Scientist: The target is the SbsA Ig-like domain-containing protein from Reichenbachiella, possibly a single domain of it: MMKMWNVFWVLVVLTSCGDPNEDCCNELKKVTLGEPFSITQGETIDVDSSIIEITFTQLINDSLCPEDVECVTQGTLTIKIDINGTEKTLSIGDNQIPQVDYKNYVIELQQLVYPTKQSQKDNGNSTYAVQMLITRT

The starting nanobody, numbered sequentially along its chain, is: QVQLQESGGGLVQAGGSLRLSCKASGITYPINNVTWYRQAPGKERELVALIRSDGSTNTVDSVKGRFTISRDNVQNTVYLEMNNLKPEDTAVYYCNAIVVALAESYWGQGTQVTVSS

Modelled complex:
Amino acid sequence: MMKMWNVFWVLVVLTSCGDPNEDCCNELKKVTLGEPFSITQGETIDVDSSIIEITFTQLINDSLCPEDVECVTQGTLTIKIDINGTEKTLSIGDNQIPQVDYKNYVIELQQLVYPTKQSQKDNGNSTYAVQMLITRT
Amino acid sequence: QVQLQESGGGLVQAGGSLRLSCKASGITYPINNVTWYRQAPGKERELVALIRSDGSTNTVDSVKGRFTISRDNVQNTVYLEMNNLKPEDTAVYYCNAIVVALAESYWGQGTQVTVSS
């Protein structure tokens, strides 16, 4: 009755985190305080040893000048983030302050990472990514 | 440890001017972003102006054209020049400084600005 079954079960279990069809590798991306990081819309990241979880939840507005276009104004980018269940709004661009506080943290939205070119912004399927920085007080 | 001290607040009549200072001491690493916030009685603290280490600035629409933020990296001091002051500018003004090398930010204790009509 001891065929290859137990060996097969053990080998599958041992390799399951390397298997793209297994969901065992869904740990949150960890970022370091004081180091700029990128976050994609819908992504949740782990900050400060799991004390803070941040999600880029929603793109509100993007009128930033594409890198391949000449514009009269710089424009703005506005996003929503979730920090441990608390919603915050961050904006960069003309007359925007790209910084919010949450408890003993200060969070800065630094720049748009993607999409930056006009054709990329015109693509309705583009998933936004931004660069942020987090410091502790 | 880095410490921030605001100064330059006081009582001023509407239409007047004040210059706030945020002086940093105990500095071992360069200071990065410095942000002025204000908090009026019974209201949430709100952003006013930001200056980066490269001297680039941002200001909120409610004070655009009236407030100017600047910095002196030799003196480790950031200024908020407030002109054409209005009663609604009455608040405690705080500075916040980010030190990227320490992964930390610091708050001052605030300076009161009171604008009488």

Colleague: All structures and outcomes here come from predictions, not from measurements.

Scientist: Does the binder mutant with N58S and E104Q improve binding?

Colleague: No, predicted binding gets worse. In CDR2, binder N58 lies against target Q96 and hydrogen-bonds to its backbone, while E104 in CDR3 only grazes target T135 and R136. Serine may be too short to reach Q96, but the mutant cannot be placed reliably, and neither mutation can be singled out.

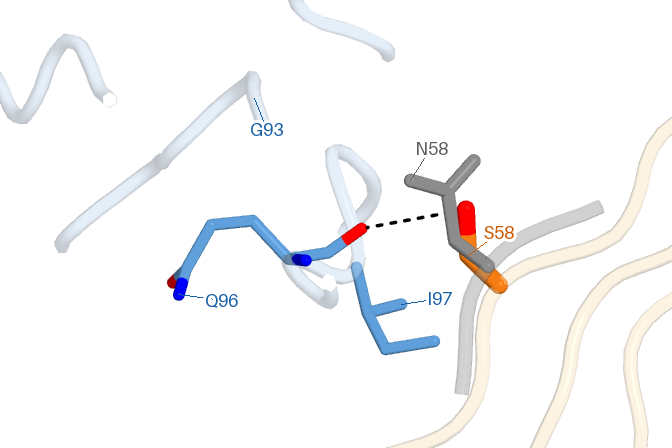
N58S near target G93, Q96 and I97, with the old side chain gray, the new one orange and target residues blue. Dashes in these pictures mark polar contacts in a single prediction; the discussion ignores those that don't recur across predictions.

Scientist: What consequence does E104L have?

Colleague: Predicted binding becomes weaker. Leucine replaces a charged side chain with a greasy one beside target T135 and R136. Glutamate's faint contacts don't explain the loss, and the new arrangement is uncertain.

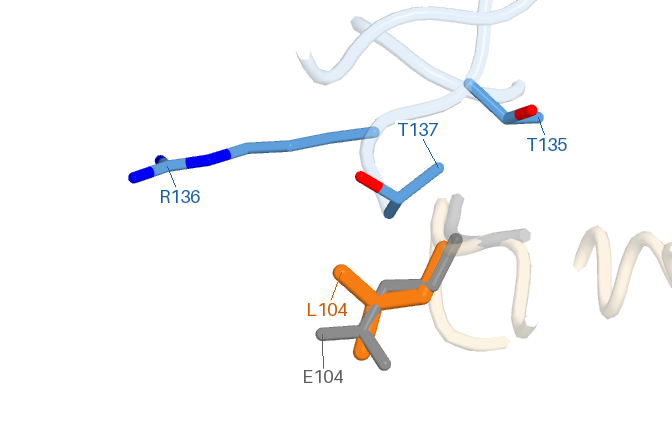
E104L beside target T135, R136 and T137.

Scientist: So if I introduce A103G, does binding go down?

Colleague: Yes, it is expected to drop. Binder A103, in CDR3, rests on target L33 and forms a backbone-to-backbone hydrogen bond with R136. Glycine gives no dependable model, perhaps because it removes the packing methyl group and loosens the backbone.

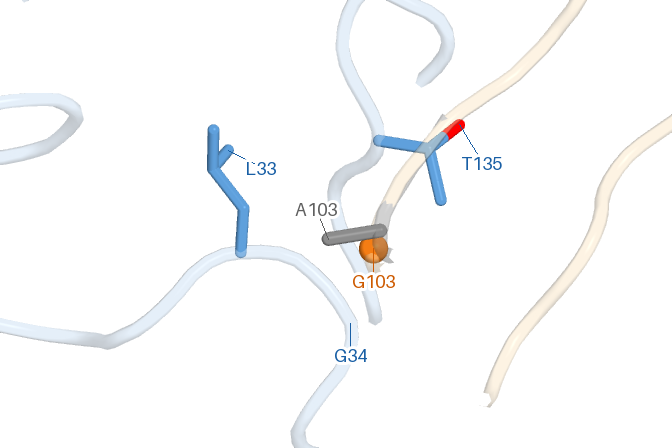
A103G with target L33, G34 and T135.

Scientist: Good or bad for binding: N96Y?

Colleague: Very bad, in the prediction. Binder N96, at the base of CDR3, brushes target Q99, V106 and T137. A tyrosine ring may be too large there, though that is an inference without a trustworthy pose.

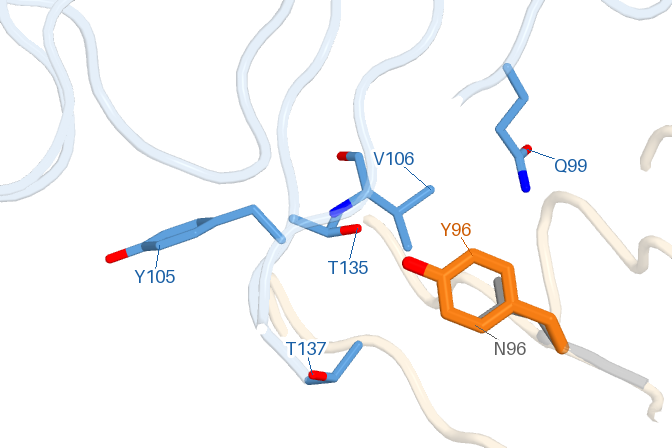
N96Y laid onto the earlier pose, near target Q99, V106 and T137.

Scientist: Is S105D likely to make the binder stickier?

Colleague: No, it is predicted to be far less sticky. Binder S105, in CDR3, pairs its backbone with that of target R136. The aspartate mutant has no clear placement. Possibly a charge is costly to bury so close to the paired backbones.

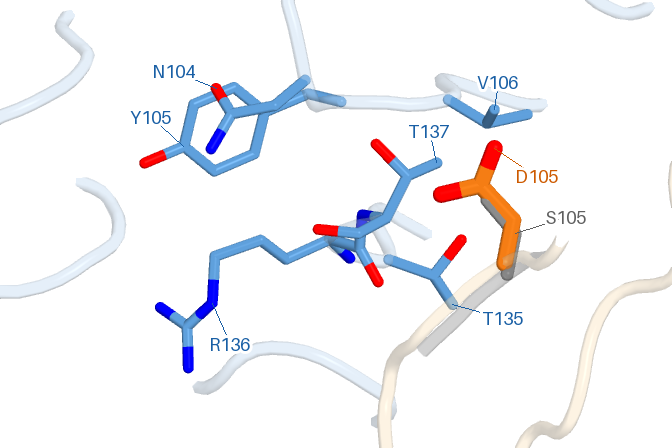
S105D overlaid on the earlier pose, by target V106, T135, R136 and T137.

Scientist: How would T59L with A103S change the interaction?

Colleague: They would weaken it, by the prediction. Binder T59 in CDR2 hardly meets target N95, whereas A103 sits against target L33. A hydroxyl may suit that leucine less than a plain methyl does, but the pose is unresolved and either mutation could be responsible.

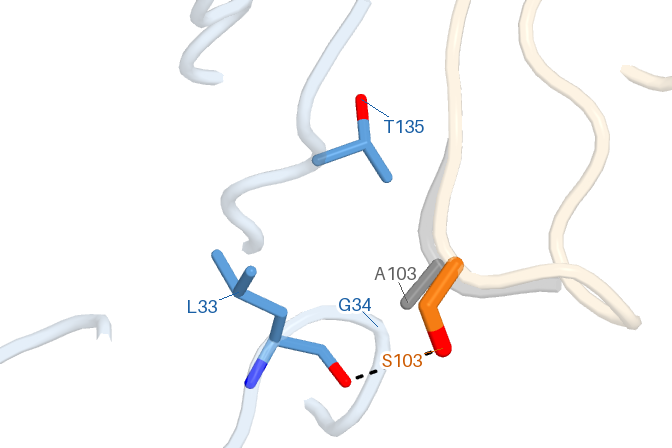
A103S near target L33, G34 and T135.

Scientist: Does S105N improve binding?

Colleague: Yes, predicted binding improves, and this becomes the running best. Asparagine keeps serine's backbone bond to target R136, adds hydrogen bonds to both the side chain and backbone of T135, and nestles against V106 and T137. Binder W107 loses its contact with target T137. Unlike aspartate, the neutral amide can donate as well as accept hydrogen bonds, which probably suits this spot.

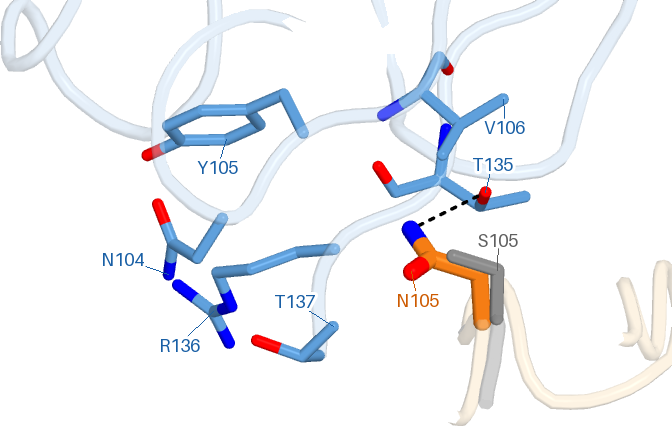
S105N among target V106, T135, R136 and T137.

Scientist: With S105N in place, what does A103T do to binding?

Colleague: It becomes much weaker in the prediction, with no convincing pose. Threonine's branched side chain may crowd target L33 or disturb the backbone bond to R136. Since glycine also lost ground, alanine seems to be a close fit.

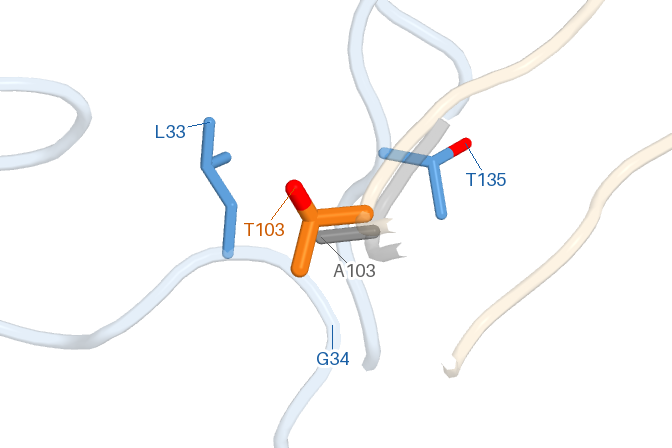
A103T superimposed on the earlier pose, near target L33, G34 and T135.

Scientist: If I introduce L50T and T59V, does binding go down?

Colleague: Yes, computed binding drops sharply. Binder L50 in CDR2 leans on target I97 and Q99, while T59 only skims N95 and I97. A shorter, more polar residue at 50 could give up hydrophobic packing, but the mutations came together and the resulting contacts are unknown.

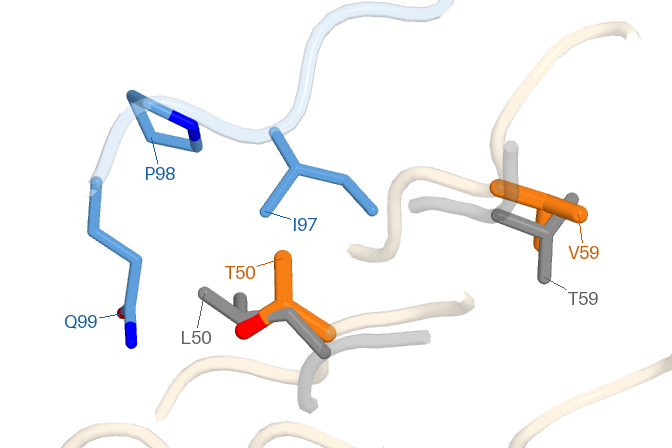
L50T and T59V, with target I97, P98 and Q99.

Scientist: Is V100R good or bad for binding?

Colleague: Good, according to the prediction, so it joins S105N in the running best. The binder's valine in CDR3 scarcely reached target G34 and L133. Arginine packs against L133 and forms a salt bridge with E108, plausibly because it combines a long carbon chain with a positive tip. Binder N105 also gains a hydrogen bond to target T137.

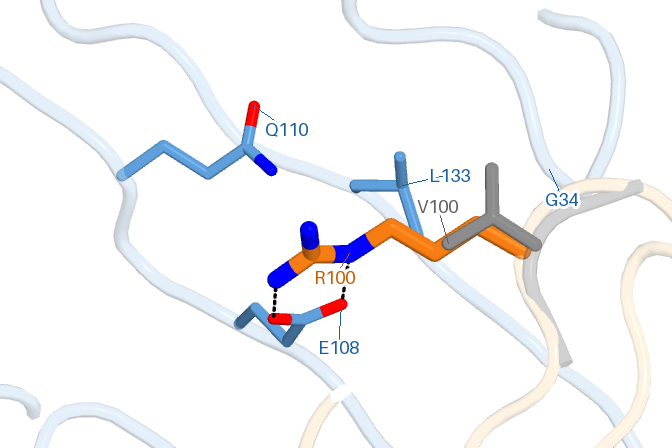
V100R with target G34, E108, Q110 and L133.

Scientist: Are T35F and N96S together likely to make the binder stickier?

Colleague: No, much less sticky is the expectation. Binder T35 in CDR1 hydrogen-bonds to target Q99, and binder N96 lightly touches Q99 and V106. Phenylalanine might crowd Q99, or the serine might fit poorly. This mutant, whose pose is unclear, cannot separate those possibilities.

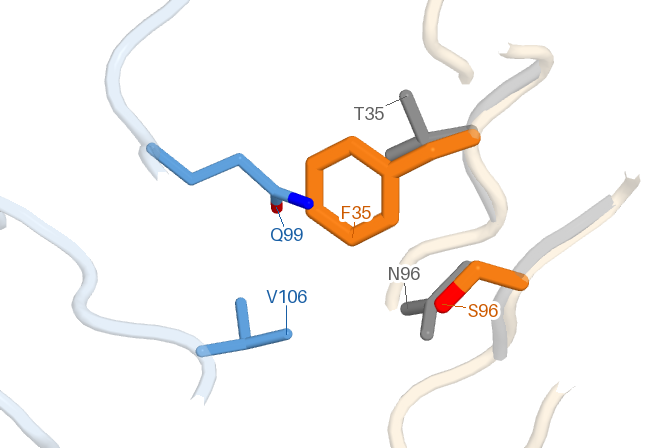
T35F and N96S laid onto the earlier pose, beside target Q99 and V106.

Scientist: How would E104Q alone change the interaction?

Colleague: It is predicted to weaken it greatly, leaving no reliable model of the complex. Glutamine keeps the shape and removes the charge, but binder E104 has only glancing contact with target T135 and R136, so the contacts don't account for so large an effect.

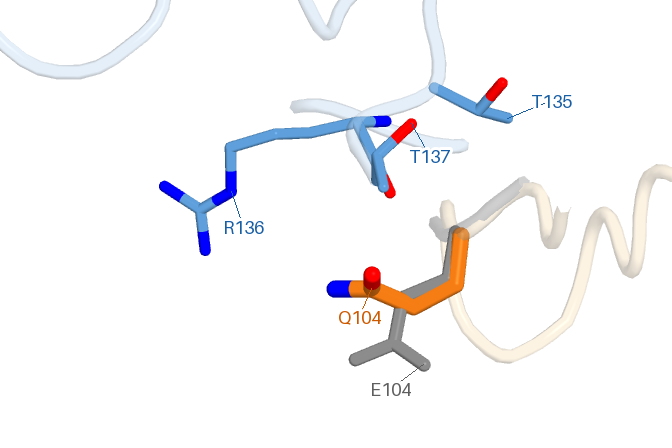
E104Q overlaid on the earlier pose, near target T135, R136 and T137.

Scientist: Do I98L and N105K improve binding?

Colleague: No, they make predicted binding far worse. Binder I98 in CDR3 now sits against target V106 and E108, and binder N105 hydrogen-bonds to target T135, R136 and T137. Leucine branches differently, and lysine is longer and charged. Either could spoil the fit, and the mutant's placement is too uncertain to say more.

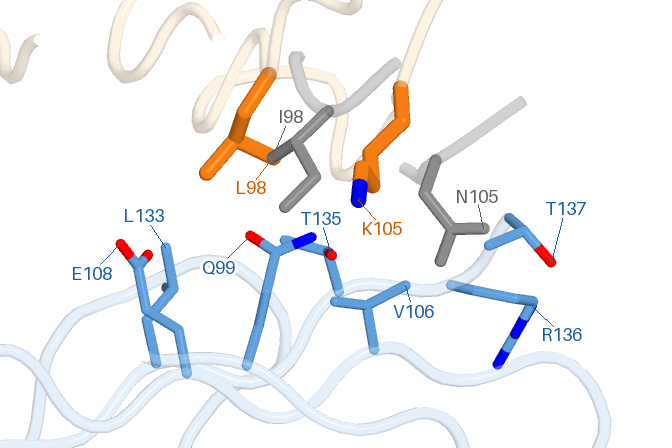
I98L and N105K, with target V106, E108, T135, R136 and T137.

Scientist: What is the consequence of N105H?

Colleague: Modelled binding becomes much weaker, and no firm pose emerges. Histidine can form hydrogen bonds, but its ring probably cannot reproduce the amide's fit between target V106, T135 and T137. Polarity alone seems insufficient here.

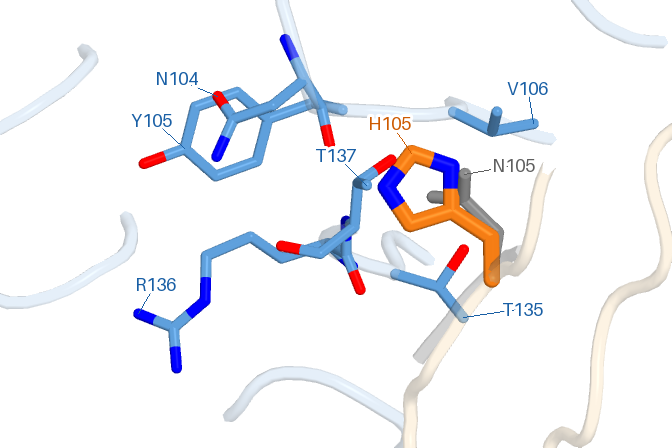
N105H set onto the earlier pose, among target V106, T135, R136 and T137.

Scientist: So with N32D, does binding go down?

Colleague: No, predicted binding goes up, and N32D enters the running best alongside S105N and V100R. Neither asparagine nor aspartate at this CDR1 position makes steady contact with the target. The contacts offer no explanation, though an indirect effect on the loop is possible.

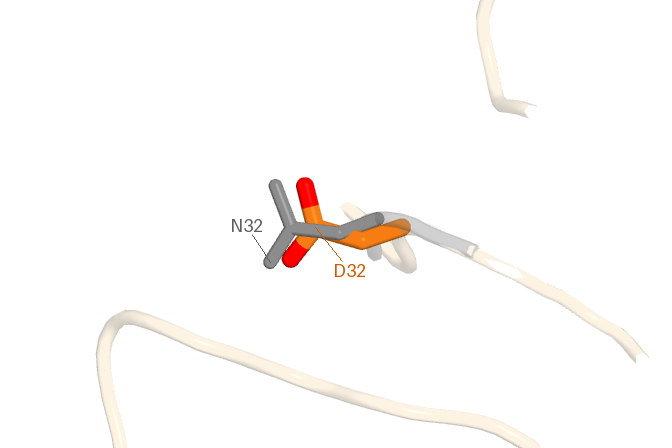
N32D, with no target residue close enough to be drawn.

Scientist: Good or bad for binding: T35A with E104Q?

Colleague: Good, in the prediction, and both are carried into the running best. Binder A35 gives up threonine's hydrogen bond to target Q99 and merely brushes it, while Q104 stays at the fringe of T135 and R136. Binder L50 also loses its packing on Q99, and N105 its hydrogen bond to T137, so the contacts don't explain the gain. E104Q alone did badly before N32D was present, which suggests its effect depends on the rest of the binder. Neither mutation can take the credit by itself.

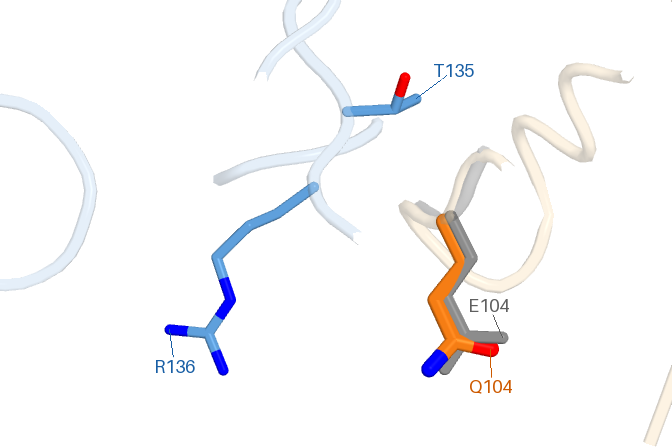
E104Q next to target T135 and R136.

Scientist: Would L50S with R100H be likely to make the binder stickier?

Colleague: No, the prediction is far less sticky. Binder L50 packed against target I97 and P98, whereas serine only grazes P98 and Q99. Histidine still rests on target L133, but arginine's salt bridge to E108 becomes a hydrogen bond. Binder N58 also loses its packing on target Q96. Both the lost hydrophobic contact and the lost charge pairing could contribute.

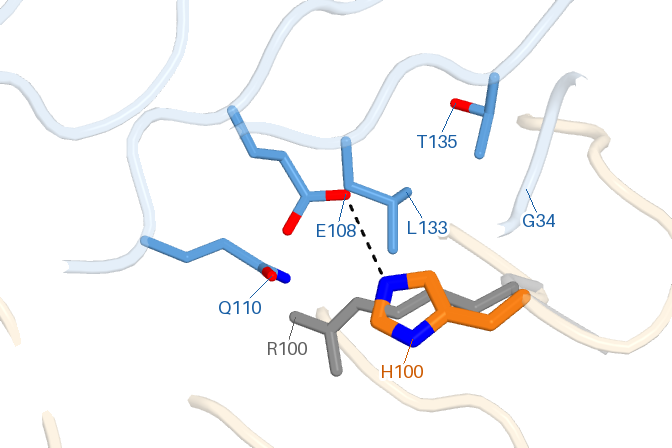
R100H with target G34, E108, Q110 and L133.

Scientist: How would T59L on its own change the interaction?

Colleague: It likely wouldn't change predicted binding, so it is not kept. Threonine and leucine both make only slight contact with target I97, suggesting a peripheral position. Binder N105 picks up packing on target R136, with no evident benefit.

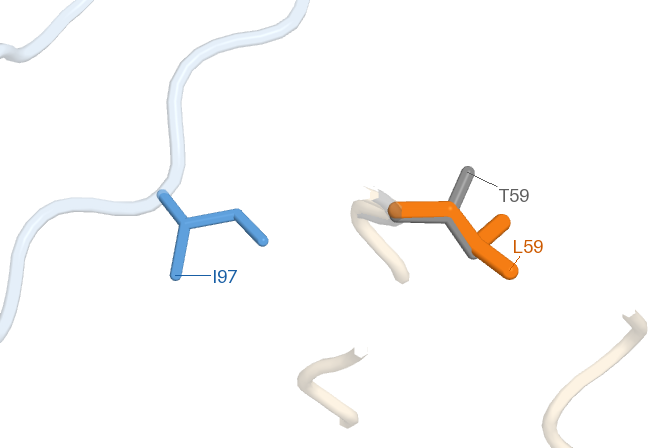
T59L near target I97.

Scientist: Which design is best overall?

Colleague: The one carrying N32D, T35A, V100R, E104Q and S105N. It has a confidently modelled interface and is predicted to bind far better than the start: QVQLQESGGGLVQAGGSLRLSCKASGITYPIDNVAWYRQAPGKERELVALIRSDGSTNTVDSVKGRFTISRDNVQNTVYLEMNNLKPEDTAVYYCNAIVRALAQNYWGQGTQVTVSS

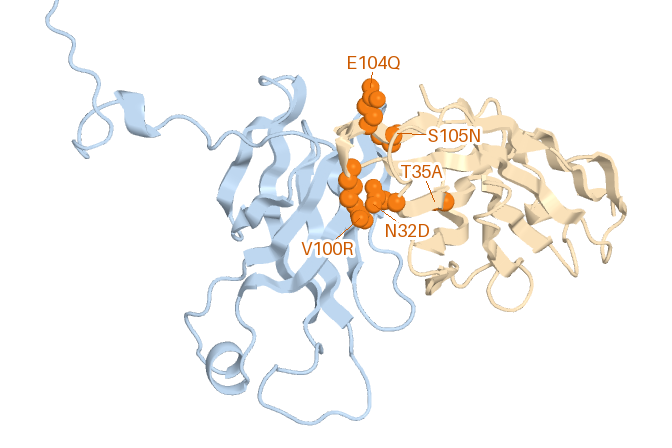
The whole final complex, with the target pale blue, the binder pale orange and the side chains that differ from the start as orange spheres.

Scientist: What does this target want from a binder?

Colleague: The predictions favor a closely fitted CDR3. That means alanine at 103 against target L33, a neutral amide at 105 bonding to target T135, and the backbones of both paired with target R136. At binder position 100 they favor arginine, reaching target E108 and L133, while binder I98 covers target V106 and E108.

Around target I97, the model has hydrophobic side chains at binder positions 47, 50 and 60, with N58 holding the backbone of target Q96. Binder N33 hydrogen-bonds to target Q99 and E108, and Y37 to Q99. Target D101 takes a salt bridge from framework R45 and packing from Y37 and W107. Most of those binder positions were never varied, so their roles rest on the model alone. The predictions also favor D32, and A35 together with Q104, for reasons the contacts leave open.

They argue against glycine or threonine at binder position 103, aspartate or histidine at 105, tyrosine at 96, and leucine or an unaccompanied glutamine at 104. Small polar residues at 50, phenylalanine at 35, histidine at 100 and lysine at 105 are also suspect, though each appeared only alongside another mutation.